The starting design is a 63-residue helical minibinder that lies against its target, an archaeal DUF424 domain-containing protein, mainly through helices 3 and 4 and the loop between them.

Target: MYMRIHEKKEETIVAVCDEKLLGKTIGEKDIEITIKREFYGKEGFSQEEIKEAMKKATIGNLVGKNSVELGIKHGFIDKDHVIEINGTPHAQMVLL

Starting design: QIIFKSEKDFVEAFENSKDKEKVVESLLEQIFGKNKYLGVLAKKLKKFEPEVIYEFIKQGLLQ

Predicted structure:
């Protein structure tokens, strides 16, 4: 799984994607999303490394079956807030 | 009512604004519609570079 961390002051975005999705554009009807390396990264991390990063995250953005399942497994993603676009799961987390 | 037609439009509006939080909230409303949490999310996101903000919101898919 690819991951990129965006940090500013007290806010940390952890963006995670399935490796096969990087660089692809996923669209359905009026919604189109490009899985950009600038946001999700190009470097692979272990599930444990991603879990540790998610613990520090104030904002999460996960795309792909494996990435979203990891977030659900560790309680970072609410299963009820997962959406699918053309069969690809997407989820966000924001600490309020 | 502000409507952003491209990433460039948002980036210019954000960089030139004295109220960056409001610019971010406007993009959130444009993409997601009204939501009681948009103000809180805009306050959190305004700290990042506008290109990162734009990508997060476009990837967010809360519609």
């Amino acid at each position: 799984m690819y991951m990129r961390i965006h940090e500013k002051k007290e806010e940390t975005i952890v963006a995670v994607c399935d490796e096969k999705l990087l660089g692809k554009t996923i669209g359905e009807k009026d919604i189109e999303i490009t899985i950009k390396r600038e946001f999700y990264g190009k470097e692979g991390f272990s599930q444990e490394e991603i879990k540790e990063a998610m613990k520090k995250a104030t904002i999460g953005n996960l795309v792909g079956k494996n990435s979203v399942e990891l977030g659900i497994k560790h309680g970072f993603i609410d299963k009820d807030h997962v959406i699918e676009i053309n069969g690809t799961p997407h989820a966000q987390m924001v600490l309020l | 009512q502000i409507i952003f037609k491209s990433e460039k439009d948002f980036v210019e509006a954000f960089e030139n604004s004295k109220d960056k939080e409001k610019v971010v909230e406007s993009l959130l409303e444009q993409i997601f519609g009204k939501n009681k949490y948009l103000g809180v999310l805009a306050k959190k996101l305004k700290k990042f570079e506008p290109e990162v903000i734009y990508e997060f919101i476009k990837q967010g898919l809360l519609q």

On binder helix 3, Y37, L41 and K44 cover the target's V94 and L96, while K44 and K47 form salt bridges with target E11 and E10. The connecting loop sets F48 against the target's N-terminal strands. From helix 4, E55 pairs with target K36, and F56 lies among target F39, I59, N61 and Q92.

All structures and binding outcomes here are predictions from modeled complexes, not measurements. Each mutant is built on the best design so far, called the template.

## Mutant 1: F48L

Binder F48 rests against target H6, E7, K8, E11 and I13. In the prediction, the F48L mutant seems to bind less strongly than the template. It has no reliable pose, but leucine plausibly covers these strands less well than a broad aromatic ring. F48 stays.

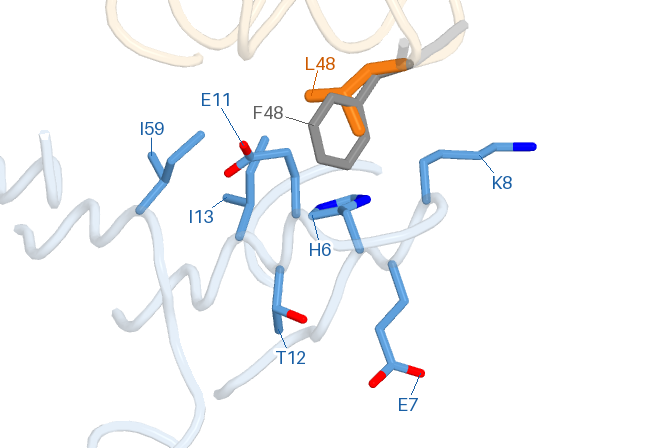
F48L laid onto the template's pose, with the old side chain gray, the new one orange, and target residues including H6, E11 and I13 blue. In every panel, a dashed line is a polar contact in that particular model; the text follows the consensus of the predictions, so the two can differ.

## Mutant 2: K58L

K58, on binder helix 4, only grazes target I33. Relative to the template, K58L is predicted to weaken the association, and it is dropped. The mutant cannot be placed with confidence, and so faint an original contact does not explain the loss.

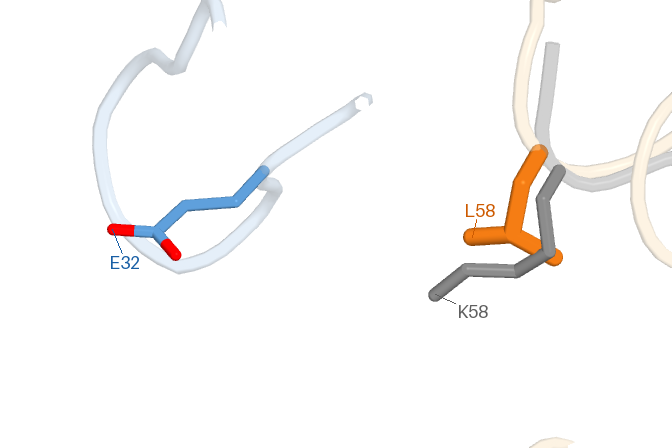
K58L beside target E32.

## Mutant 3: F48W

This swap puts a larger ring at binder position 48, where phenylalanine meets target H6 through K8, E11 and I13. The model suggests that F48W leaves affinity about where it was, so the template is unchanged. The pose is uncertain, but the contrast with leucine suggests that the site prefers a flat aromatic face.

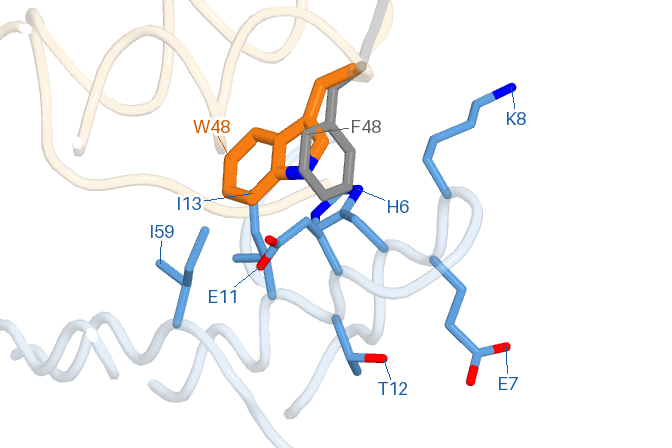
F48W laid onto the template's pose, near target H6, K8, E11 and I13.

## Mutant 4: L45Y/G60L/L61W

Binder L45 lightly brushes target I13 and I59, G60 just reaches target Q92, and L61 leans on target I83. When it comes to L45Y/G60L/L61W, predicted binding gets worse, and the template stands. No dependable pose emerges. Every swap adds bulk, so crowding is possible, though none can be blamed individually.

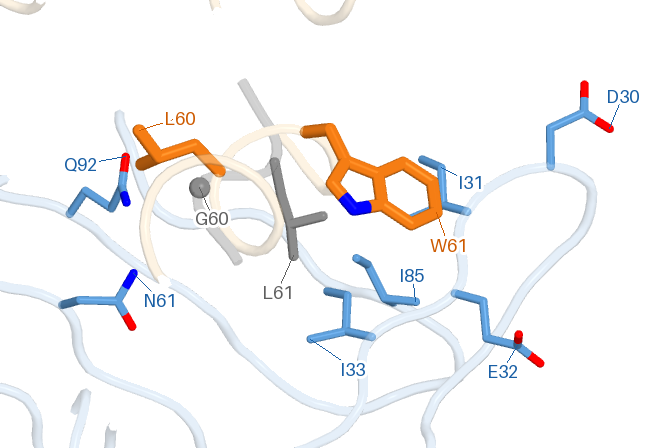
L61W and G60L laid onto the template's pose, near target I31, I33, I85 and Q92.

## Mutant 5: F56G

Binder F56 contacts target F39, I59, N61 and Q92, with a backbone hydrogen bond to Q92. The computed effect of F56G is roughly neutral, and it is not adopted. Glycine only skims target F39 and N61, while binder K47 and Q59 gain packing against target E10 and F39, respectively. Those gains may compensate, or the ring may contribute less than its many neighbors imply.

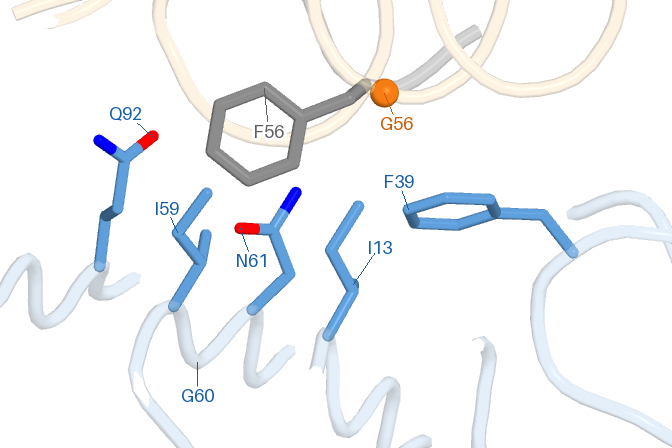
F56G among target F39, I59, N61 and Q92.

## Mutant 6: L62P

L62, in the binder's C-terminal tail, has no lasting contact with the target. In silico, L62P should raise affinity greatly, and this mutant becomes the template.

The proline settles against target Q92. Binder Y37 gains contact with target V94, K44 reaches target I59, and K47 adds a salt bridge to target E11, although Q59 loses its hydrogen bond to the backbone of target T34. Proline restricts backbone rotation, so it may steady the tail and help the whole binder seat itself.

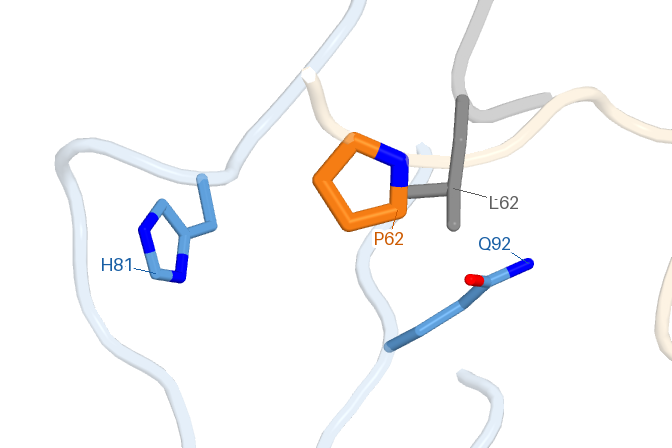
L62P with target H81 and Q92.

## Mutant 7: E55W/Q59K/P62S

Binder E55 forms a salt bridge with target K36 and touches F39, while binder Q59 and P62 rest on target I33 and Q92. The E55W/Q59K/P62S mutant appears, as modeled, to bind far less strongly than the template and is discarded. Its placement is unresolved. Losing the acid, adding a positive charge nearby and freeing the tail could each contribute.

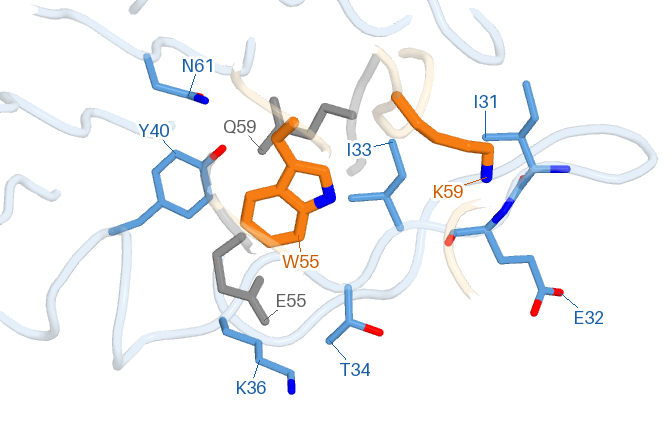
Q59K and E55W laid onto the template's pose, near target I33, K36 and Y40.

## Mutant 8: K44L

Binder K44 lies along target E11, I59 and V94 and forms a salt bridge with E11. Compared with the template, K44L sharply weakens the predicted association, so lysine stays. There is no trustworthy pose to inspect. Lysine probably does two jobs here, packing with its hydrocarbon stem and pairing with its charged tip, and leucine can do only the first.

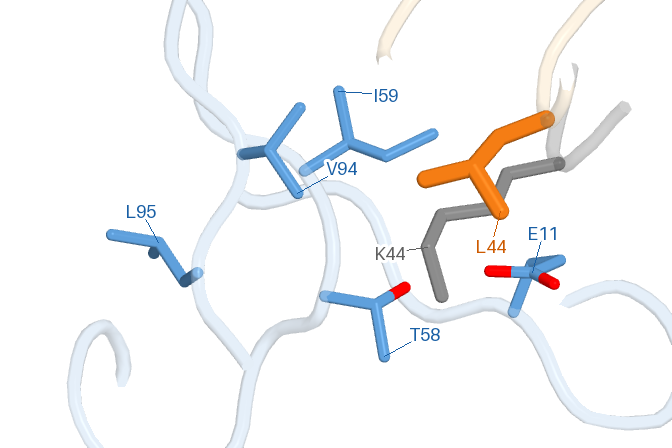
K44L among target E11, I59 and V94.

## Mutant 9: K8I/K47R/F48L

The binder's K8 pairs with target D30, its K47 pairs with target E10 and E11, and its F48 covers the strands around target H6 and I13. Modeling suggests that K8I/K47R/F48L leaves affinity far lower than before, and the template is kept. No clear pose results. F48L was already unfavorable alone, and removing the salt bridge to target D30 may add to the cost, but the shares cannot be separated.

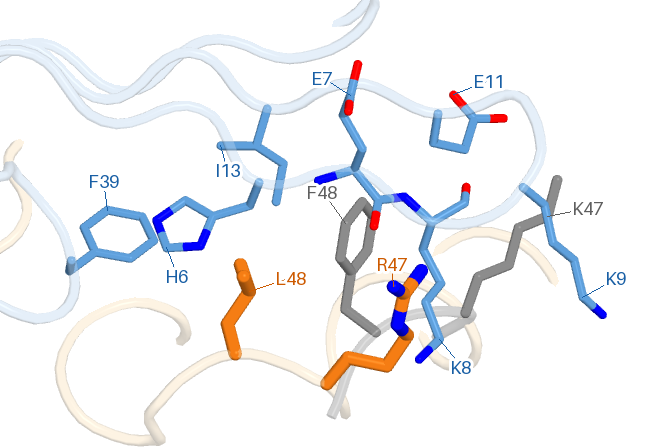
F48L and K47R laid onto the template's pose, near target H6, K8, E11 and I13.

## Mutant 10: E7K/F32Q/F56S

Binder E7 and F32 make no consistent target contact. Binder F56 now touches target I13, F39, I59, G60, N61 and Q92, with backbone hydrogen bonds to the last two. With E7K/F32Q/F56S, predicted binding gets better, and all three swaps enter the template.

S56 keeps the contact with target F39 and the backbone bond to N61, and hydrogen-bonds to Q92. Binder K7 and K8 both reach target I31, while Q32 stays out of the interface. Binder L41 and L45 close onto target I59, and binder G60 loses a backbone bond to target Q92. A small polar residue at 56 may let helix 3 sit closer, but this mutant alone cannot assign the credit.

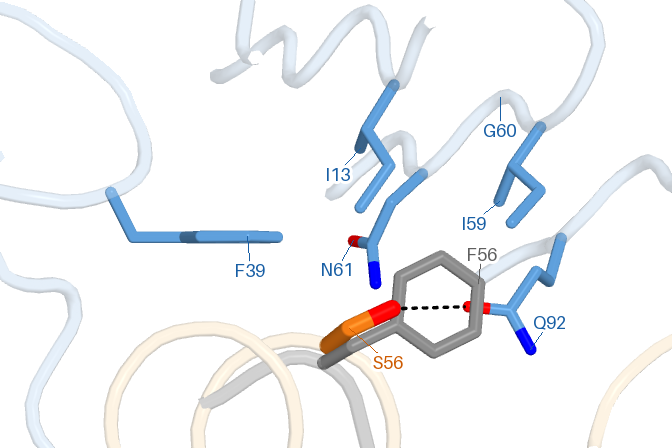
F56S among target F39, I59, N61 and Q92.

## Mutant 11: I31F/S56F/K58L

Binder I31 has no regular target partner, S56 engages target F39, N61 and Q92, and K58 lies on target I33, near the like charge of K36. The predicted effect of I31F/S56F/K58L is strongly detrimental, and none is kept.

Binder F31 remains off the interface, F56 contacts target I13, F39, I59 and N61 without serine's hydrogen bonds, and L58 hardly reaches target I33. Binder Y37 and Q59 gain packing, but K7 and K8 lose theirs around target D30 and I31. Those losses may outweigh the added nonpolar contact, and K58L was also unfavorable alone.

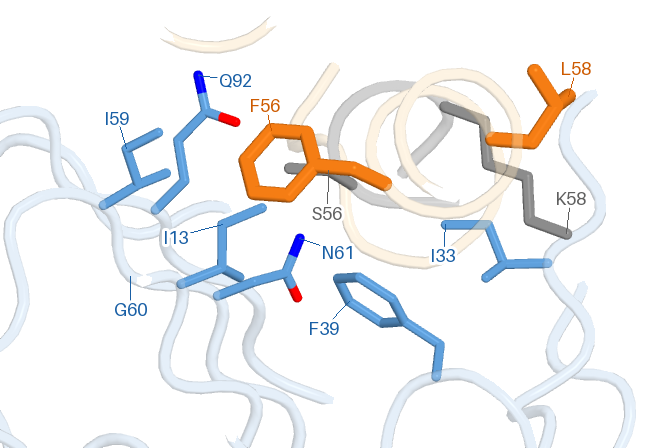
S56F and K58L with target I33, F39, I59 and N61.

## Mutant 12: E49N/S56N/Q63L

Binder E49 forms a salt bridge with target K8, S56 hydrogen-bonds to target N61 and Q92, and Q63 hydrogen-bonds to target E28. In silico, E49N/S56N/Q63L should lower affinity steeply, so the template holds. The pose is too uncertain to read. Disturbing several polar links at once is a likely cause, though which matters most is unknown.

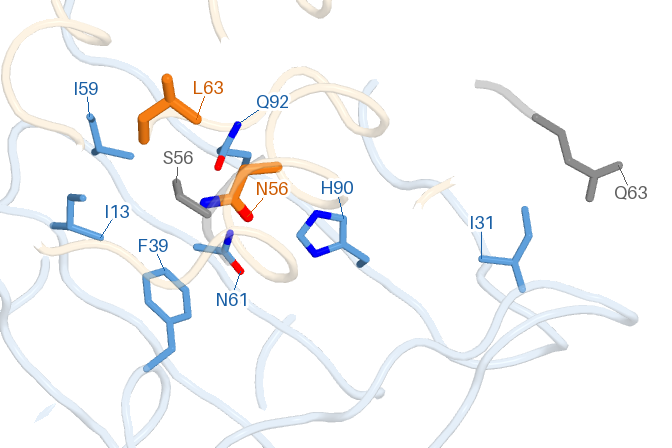
S56N and Q63L laid onto the template's pose, near target F39, N61, H90 and Q92.

## Mutant 13: E21Q

E21, on binder helix 2, has no stable contact with the target. The E21Q mutant is predicted to bind about as strongly as the template and is not carried forward. Glutamine finds no partner either, which suggests that this charge matters little to the interface.

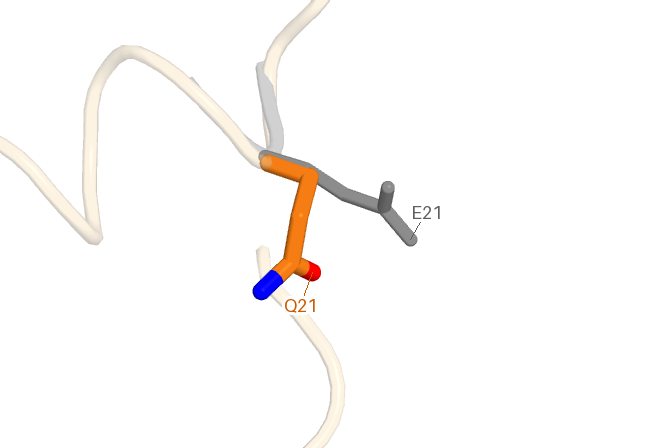
E21Q, with no target residue close enough to draw.

## Mutant 14: V40M

V40, on binder helix 3, nestles against target V94 and L96. Relative to the template, V40M weakens the modeled association, so valine stays. Methionine keeps only the L96 contact, and the pose shifts. Binder Y37, S56 and Q59 gain interactions, but K7 and K8 lose their packing around target D30 and I31. The longer side chain may nudge the binder off its preferred seat.

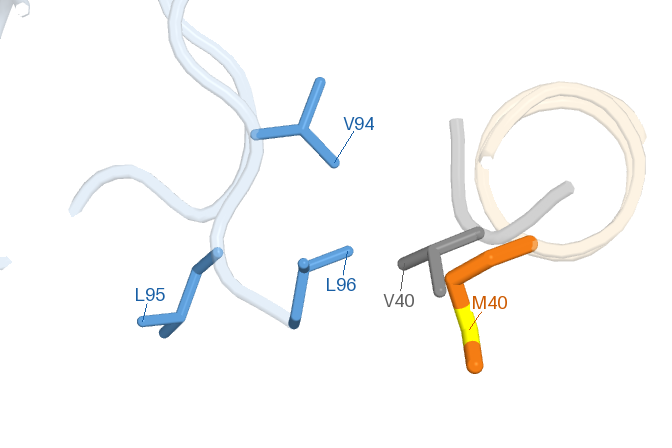
V40M beside target V94, L95 and L96.

## Mutant 15: L45Q

Binder L45 makes a hydrophobic contact with target I59. The model suggests that L45Q leaves affinity much lower than before, and the swap is rejected. The binder takes a different pose, in which Q45 merely grazes target L96. Burying an amide without hydrogen-bond partners is costly, which may be why the original arrangement gives way.

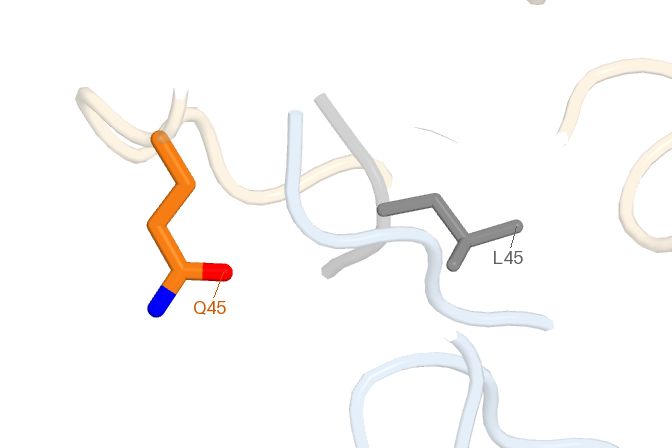
L45Q with the old binder laid onto the new pose and no target residue near enough to draw.

## Mutant 16: S56F

Binder S56 touches target F39 and hydrogen-bonds to N61 and Q92. When it comes to S56F alone, predicted binding gets worse, and serine is retained.

The ring packs widely, including on target I13 and I59, and the residue makes backbone bonds to N61 and Q92. Binder Q59 also gains contacts. Helix 3, however, loosens: V40 leaves target V94, L41 leaves target I59, and K44 loses its hydrogen bond to the backbone of target L95. This reversal isolates a benefit of serine in the current template, perhaps because the ring competes with helix 3 for room.

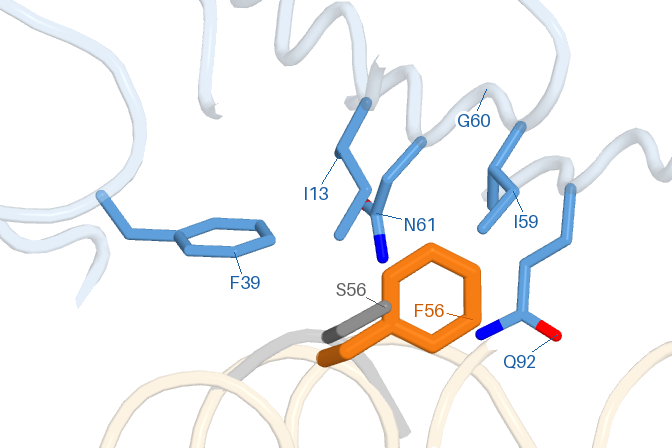
S56F among target I13, F39, I59, N61 and Q92.

## Mutant 17: I2R

I2, at the binder's N-terminus, has no persistent target contact. The computed effect of I2R on binding is favorable, and it joins the template. Arginine has no persistent contact either, so the interface does not explain the gain.

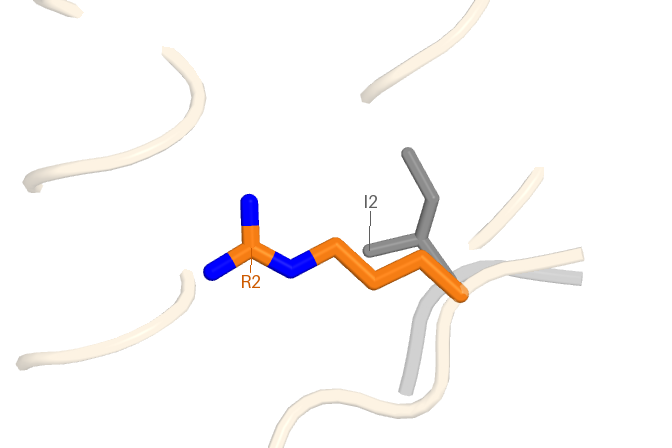
I2R, with no target residue within drawing distance.

## The final design and what the target favors

The best design overall carries I2R/E7K/F32Q/F56S/L62P. It is predicted to bind far better than the starting design, and its interface is modeled with confidence.

Final design: QRIFKSKKDFVEAFENSKDKEKVVESLLEQIQGKNKYLGVLAKKLKKFEPEVIYESIKQGLPQ

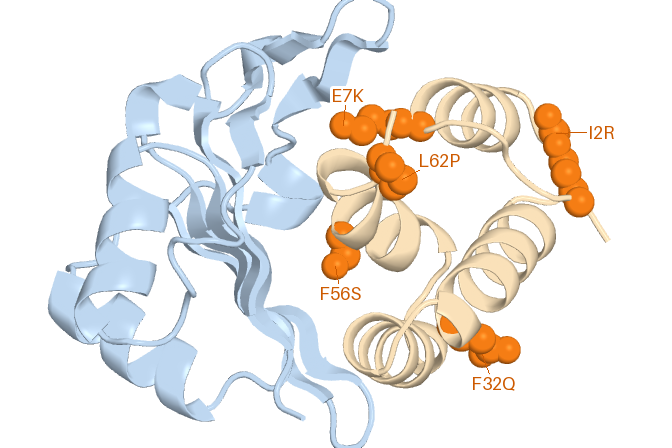
The final complex, with the target pale blue, the binder pale orange, and side chains that differ from the start as orange spheres.

The predictions favor a binder whose helix 3 lays compact hydrophobic side chains, V40, L41 and L45, over target I59, V94 and L96. Beside them, they favor lysine at 44, which both packs and pairs with target E11, and an aromatic ring at 48 against the N-terminal strands. Complementary charges line the edge, with binder K47 at target E10 and E11, E49 at target K8, and E55 at target K36, though these were changed only in combinations.

Toward the binder's C-terminus, the predictions prefer serine to phenylalanine at 56, lysine to leucine at 58, and especially proline to leucine at 62. They argue against leucine at 44 or 48, the longer methionine at 40, polar glutamine at 45, and bulk at 56 that adds local contact at the apparent expense of helix 3.